Mutating a nanobody against glucosamine-6-phosphate deaminase

The target, a bacterial glucosamine-6-phosphate deaminase: MLNFTLTDNYAEMSTLAAKRVAQALERKPDLVMALPTGGTPIGLLQEMSRMARDNEADFSRAYSFNIDEYIPLTKDDPQSYYWFLENYFYQHANLPVENRFVPDVLAADLAVECARYERMIQDHGNFDLAVLGIGHDGHIGFNEPHSTHSPVCHVIDLNDETIEANARFFERREDVPRQAITLGMGTILKSKEIVLIANGESKAHVMKQLYECTAIDPLFPASFLLLHPDVTIICDREAASLIPSLR

The starting binder, a 123-residue nanobody: QVQLQESGGGLVQAGGSLRLSCTASGRTDNIVAMGWFRQAPGKDREFVAAIFIVSGKTDNAGSVKGRFTISRDNAKNTVYLQMNSLKPEDTAVYYCAADDDPLFGSSGDDIYWGQGTQVTVSS

Residues are numbered sequentially along each chain, not by an antibody scheme. All structures and binding effects here are model predictions, and experiments might show otherwise.

The site combines helices and loops. The binder's CDR1 loop lies against target Tyr10 and Gly39, and CDR2 against target Gln79, Trp83 and Tyr88. CDR3 runs past target Tyr70, Tyr81, Thr162, Asn166 and Phe169. The binder thus faces many aromatic rings, interspersed with polar groups.

The first mutant combines Phe52Leu and Val54Leu in CDR2. Phe52 rests on target Gln79, and Val54 on target Tyr88. Predicted affinity following these mutations turns out much higher. Leu52 now lies against target Pro78, while Leu54 reaches target Asn87 as well as Tyr88. Trimming one side chain and lengthening the other probably improves the loop's fit, although their shares cannot be separated. This becomes the best design so far, the basis for further mutation.

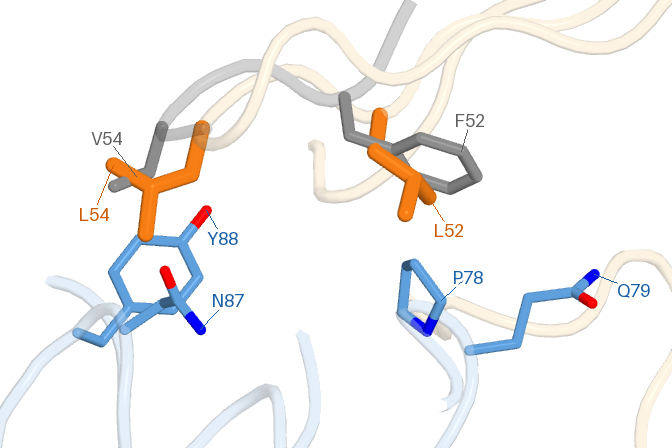
Phe52Leu and Val54Leu near target Pro78, Gln79, Asn87 and Tyr88, with old side chains gray, new ones orange and target residues blue. Throughout, dashed lines are the polar contacts of just the one model drawn; the description keeps to bonds found in a majority of the models.

The next mutant carries Val32Arg in CDR1 with Asp101Ser and Phe104Tyr in CDR3. Val32 touches target Phe84, Asp101 hydrogen-bonds to target Tyr70 and Tyr81, and Phe104 meets target Phe169. Taken together, these mutations are predicted to make binding far weaker than in the best design so far. The model cannot place the mutant reliably, so its contacts offer no explanation. Putting a charge against a phenyl ring and removing a carboxylate from two tyrosine hydroxyls are both plausible costs.

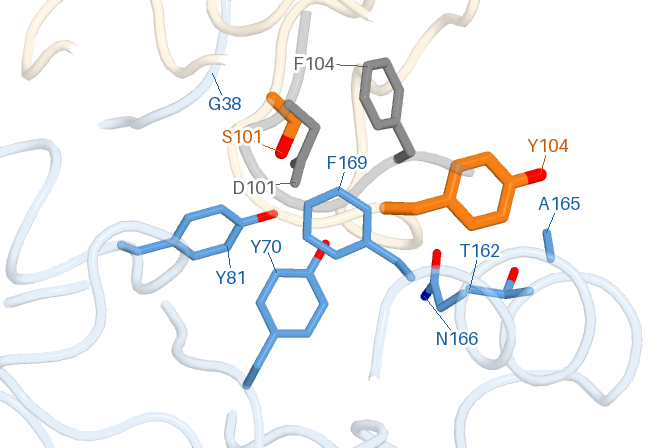
Asp101Ser and Phe104Tyr laid onto the earlier pose, near target Tyr70, Tyr81, Asn166 and Phe169.

Asp59Glu in CDR2 is paired with Pro102Asn in CDR3. Asp59 only grazes target Phe169, whereas Pro102 sits against target Gln79 and Tyr81. The pair leaves the nanobody a much weaker predicted binder. Glu59 reaches Phe169 and Asn102 meets target Gly38 and Tyr81, but the binder shifts, losing hydrogen bonds from Asn30 to target Asn199 and from Asp101 to target Tyr70. Proline restricts the backbone, so its removal may let CDR3 rearrange.

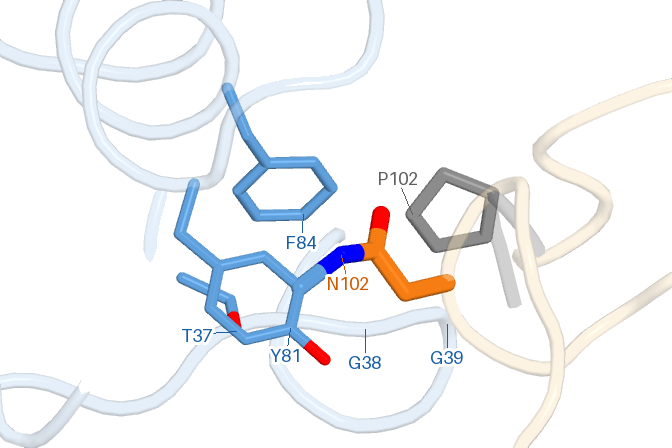
Pro102Asn near target Gly38, Tyr81 and Phe84, with the old binder laid onto the new pose.

Gly108Arg places a long, positive side chain in CDR3, where glycine scarcely contacts target His136 and His139. Given this mutation, the model would expect improved binding. Arg108 forms a salt bridge with target Glu144, hydrogen-bonds to the backbone of target Gly141, and lies against target Tyr70 and Phe142. It appears to fill unused space that offers both an opposite charge and rings for its hydrocarbon stem. Arg108 is carried forward.

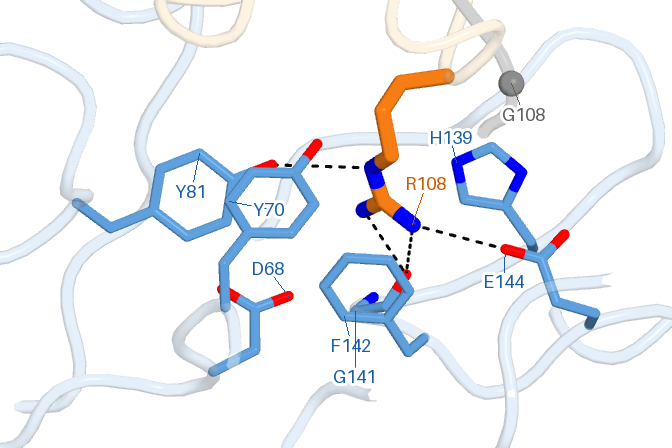
Gly108Arg among target Asp68, Tyr70, Gly141, Phe142 and Glu144.

Another mutant joins Lys57Arg in CDR2 to Pro102Thr. Lys57 touches target Pro78, beside Pro102's partner Gln79. For this binder, the combination is predicted to hinder binding. Arg57 gains a salt bridge with target Asp77 and a hydrogen bond to Gln79, and Thr102 bonds to the Gln79 backbone, while binder Asn30 loses its bond to target Asn199. The added polar contacts may fail to repay the loss of proline's rigidity.

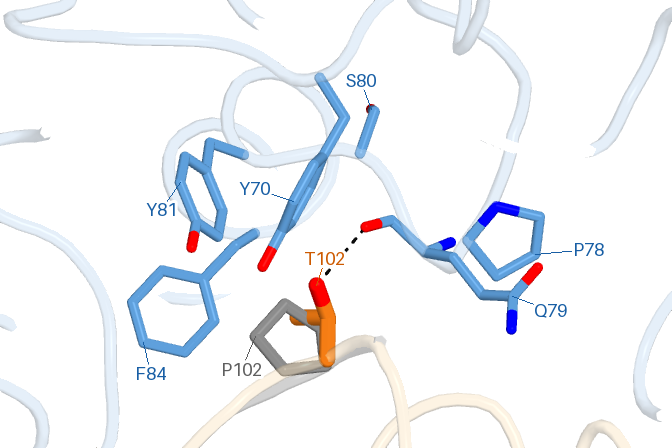
Pro102Thr near target Gln79, Tyr81 and Phe84.

Asn30Ile replaces a CDR1 amide that touches target Gly39 and hydrogen-bonds to target Asn199. Computed affinity following this mutation is essentially unchanged. Ile30 gives up the hydrogen bond and contacts target Tyr10 as well as Gly39, while binder Asp29 loses touch with Tyr10. Nonpolar contact seems to compensate for the polar one. The best design so far keeps Asn30.

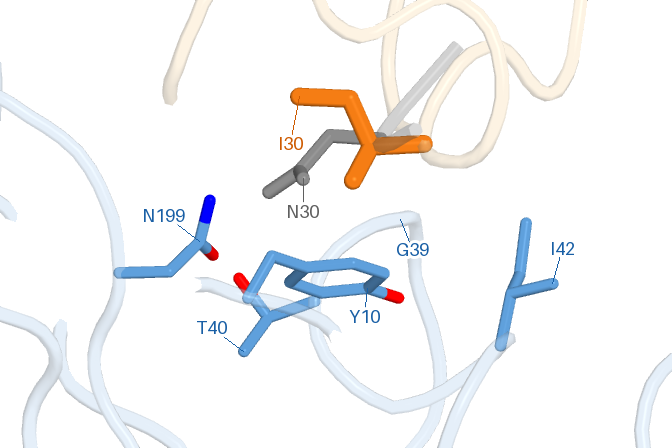
Asn30Ile near target Tyr10, Gly39 and Asn199.

Pro102Val exchanges the ring lying on target Gln79 and Tyr81 for a branched side chain of similar size. Taken alone, this mutant is predicted to bind less tightly than the best design so far. Val102 touches the same two residues, so contacts do not explain the difference. A likely cause is that valine cannot constrain the loop as proline does.

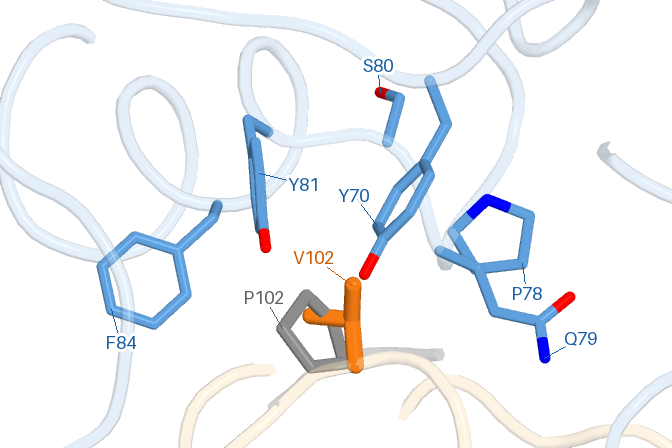
Pro102Val beside target Gln79 and Tyr81.

Asn30Ser, Leu54Ala, Phe104Ala and Ser106His span all three binding loops. Asn30 bonds to target Asn199, Leu54 covers target Asn87 and Tyr88, Phe104 brushes target Gln79 and Phe169, and the Ser106 backbone bonds to target Asn166. These mutations leave a far weaker binder in the prediction. No dependable pose emerges. Shrinking three side chains while enlarging a fourth could spoil the fit in several places, and no one mutation can be blamed.

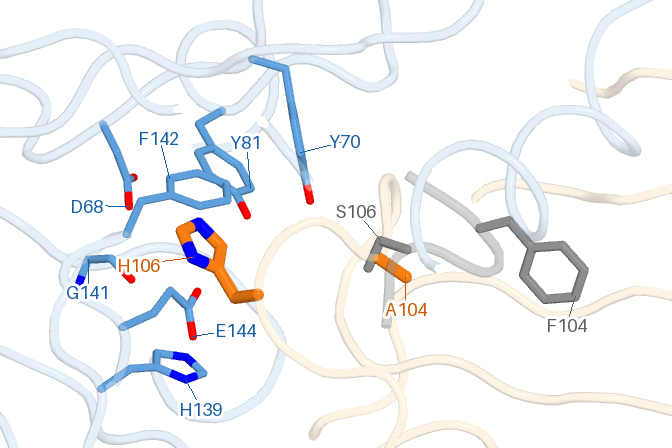
Phe104Ala and Ser106His laid onto the earlier pose, with target Tyr70, Tyr81, Phe142 and Glu144.

Asn30Ile returns alongside Asp29Glu in CDR1 and Ser107Pro and Asp110Glu in CDR3. Asp29 touches target Tyr10, and Asn30 still meets target Gly39 and Asn199. Ser107 has no stable partner, and Asp110 only skims target His136. Given these mutations, the model would expect stronger binding. Glu29 and Ile30 both contact Tyr10, Pro107 rests on target Glu161 and Thr162, and Glu110 hydrogen-bonds to target Ser202. Because Ile30 alone was about neutral, the gain probably involves the others, perhaps through glutamate's longer reach or a stiffer CDR3. All four are retained.

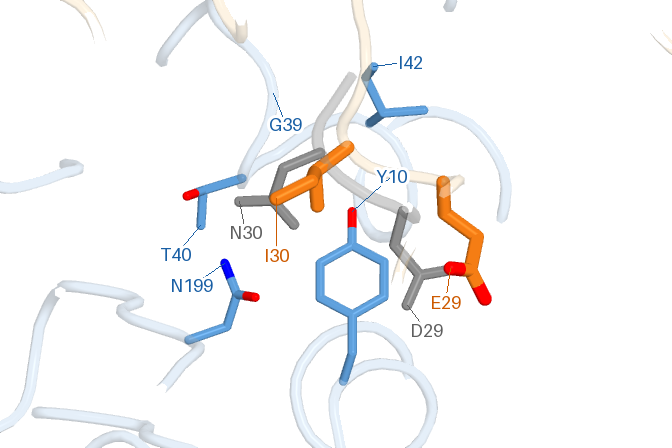
Asp29Glu and Asn30Ile near target Tyr10, Gly39 and Asn199.

Glu29Ala accompanies Pro102Gly, Leu103Val and Phe104Leu. Glu29 lies on target Tyr10, Pro102 on target Gln79 and Tyr81, and Phe104 on target Phe169. Leu103 nestles among target Tyr70, Leu73, Gln79, Asn166 and Pro177. For this binder, the set is predicted to hinder binding severely. Ala29 and Gly102 make only slight contact, Val103 meets just target Ala165 and Asn166, and the Leu104 backbone bonds to target Arg168. A looser loop with smaller side chains seems to slip from its seat.

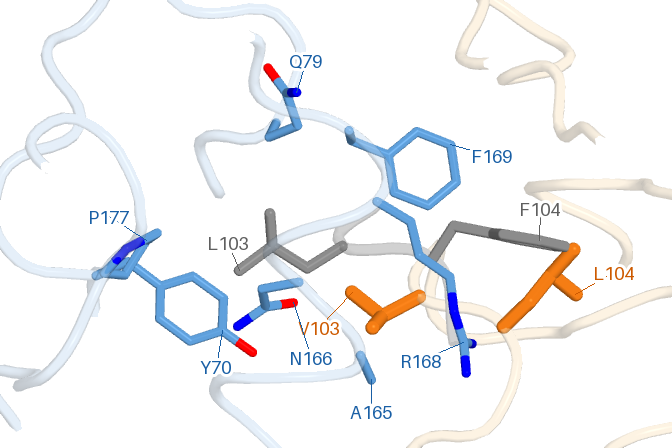
Leu103Val and Phe104Leu with target Tyr70, Gln79, Ala165, Asn166, Arg168 and Phe169.

Pro102Ile puts a larger hydrophobic side chain where proline meets target Gln79 and Tyr81. Modelled affinity following the mutation turns out lower. Ile102 keeps both contacts and adds target Tyr70 and Ser80, while binder Glu110 loses its bond to target Ser202. As with valine, loop shape appears to matter more than the surface touched.

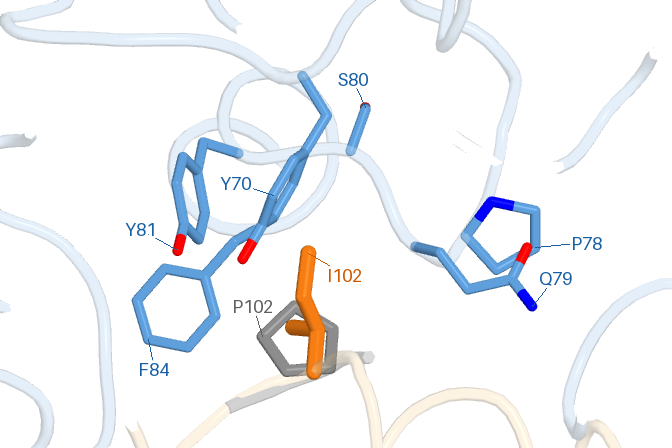
Pro102Ile among target Tyr70, Gln79, Ser80 and Tyr81.

Ala33Leu in CDR1 comes with Gly105Tyr and Asp109Ser in CDR3. Neither Ala33 nor Asp109 has a lasting target contact, and Gly105 just brushes target Ala165. Taken together, these mutations are predicted to give tighter binding than the best design so far. Leu33 reaches target Phe169. Tyr105 lies along target Glu161 and Ala165, its backbone bonding to target Thr162, while Ser109 remains without a partner. Nearby, binder Ser106 gains a hydrogen bond to target Tyr70. The larger side chains plausibly cover vacant surface, though none is tested alone. All three mutations are kept.

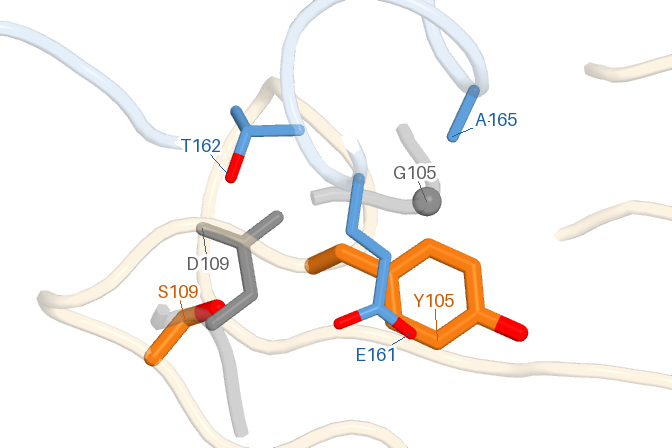
Gly105Tyr and Asp109Ser with target Glu161, Thr162 and Ala165, the old binder laid onto the new pose.

Asp101Tyr and Leu103Arg flank Pro102. Asp101 hydrogen-bonds to target Tyr70 and Tyr81, and Leu103 contacts target Tyr70, Gln79, Asn166, Phe170 and Pro177. The pair leaves a much poorer predicted binder. The pose moves, Tyr101 bonds to the backbone of target Thr37, and Arg103 bonds to Gln79 but no longer touches Tyr70 or Asn166. Losing both tyrosine hydrogen bonds and putting charge into a largely nonpolar pocket are likely penalties.

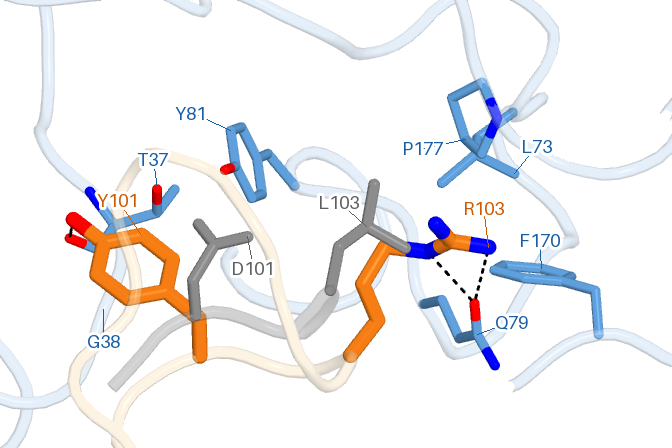
Asp101Tyr and Leu103Arg near target Thr37, Gln79, Tyr81, Phe170 and Pro177.

Glu29Met, Leu54Phe, Leu103Trp and Ser106Lys form another mutant. Glu29 touches target Tyr10, Leu54 spans target Trp83, Asn87 and Tyr88, Leu103 occupies its pocket, and Ser106 bonds to target Tyr70. Given these mutations, the model would expect greatly diminished binding. Met29 stays on Tyr10, but Phe54 loses Trp83, and Trp103 trades target Asn166 for Leu73. Lys106 only grazes target Glu161, and neither it nor Asp101 bonds to Tyr70. The extra bulk may disturb the polar network around that tyrosine.

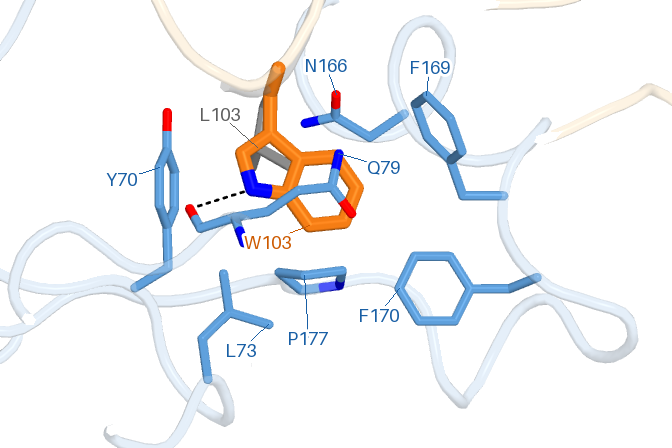
Leu103Trp among target Tyr70, Leu73, Gln79, Phe170 and Pro177.

Asp101Gly and Pro102Leu replace the aspartate bonded to target Tyr70 and Tyr81 and the proline resting on target Gln79 and Tyr81. For this binder, the pair is expected to hinder binding. Gly101 makes no persistent contact, while Leu102 keeps proline's partners and adds a backbone hydrogen bond to Gln79. That bond probably cannot offset a missing carboxylate and a more flexible loop.

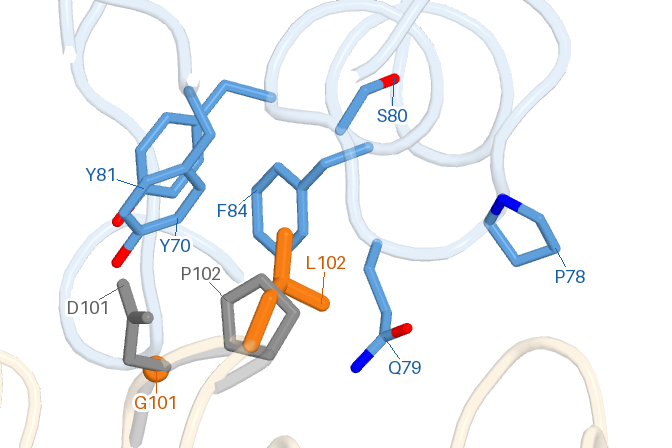
Asp101Gly and Pro102Leu near target Tyr70, Gln79 and Tyr81.

The best design overall carries Asp29Glu, Asn30Ile, Ala33Leu, Phe52Leu, Val54Leu, Gly105Tyr, Ser107Pro, Gly108Arg, Asp109Ser and Asp110Glu. It is predicted to bind far better than the starting nanobody, with a confidently modelled interface.

Its sequence: QVQLQESGGGLVQAGGSLRLSCTASGRTEIIVLMGWFRQAPGKDREFVAAILILSGKTDNAGSVKGRFTISRDNAKNTVYLQMNSLKPEDTAVYYCAADDDPLFYSPRSEIYWGQGTQVTVSS

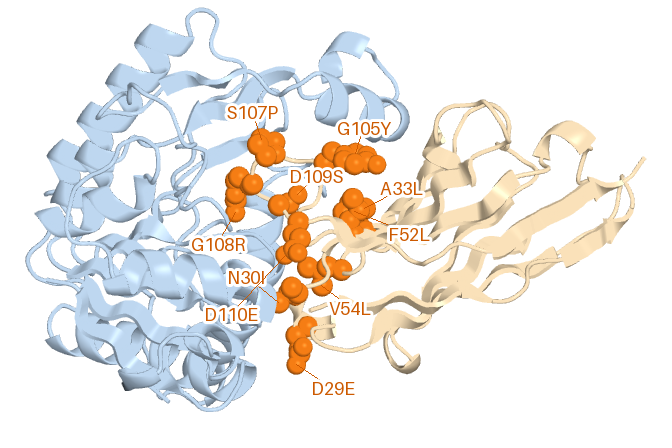
The whole final complex, with the target pale blue, the binder pale orange and side chains that differ from the start as orange spheres.

Against this target, the predictions favor a CDR3 built on binder Asp101, Pro102 and Leu103: a carboxylate for target Tyr70 and Tyr81, a rigid ring beside target Gln79, and a medium hydrophobic side chain against target Phe170 and Pro177. The evidence is firmest for proline, since positions 101 and 103 were changed only in combinations. Arginine at 108 is favored in its own right. In the final model it forms a salt bridge with target Asp68, rather than Glu144, and hydrogen-bonds to target Thr37 and Tyr81.

Around this core, the predictions favor leucines at binder positions 52 and 54 for the target surface from Pro78 to Tyr88. With less certainty about each one's share, they also favor Leu33 against target Phe169, Tyr105 along target Glu161 and Ala165, proline at 107, and Glu110 reaching target Ser202. Position 30 accepts asparagine or isoleucine. They argue against replacing Pro102, even for added contacts, and against combinations that remove Asp101, change the size or charge of Leu103, or enlarge Ser106.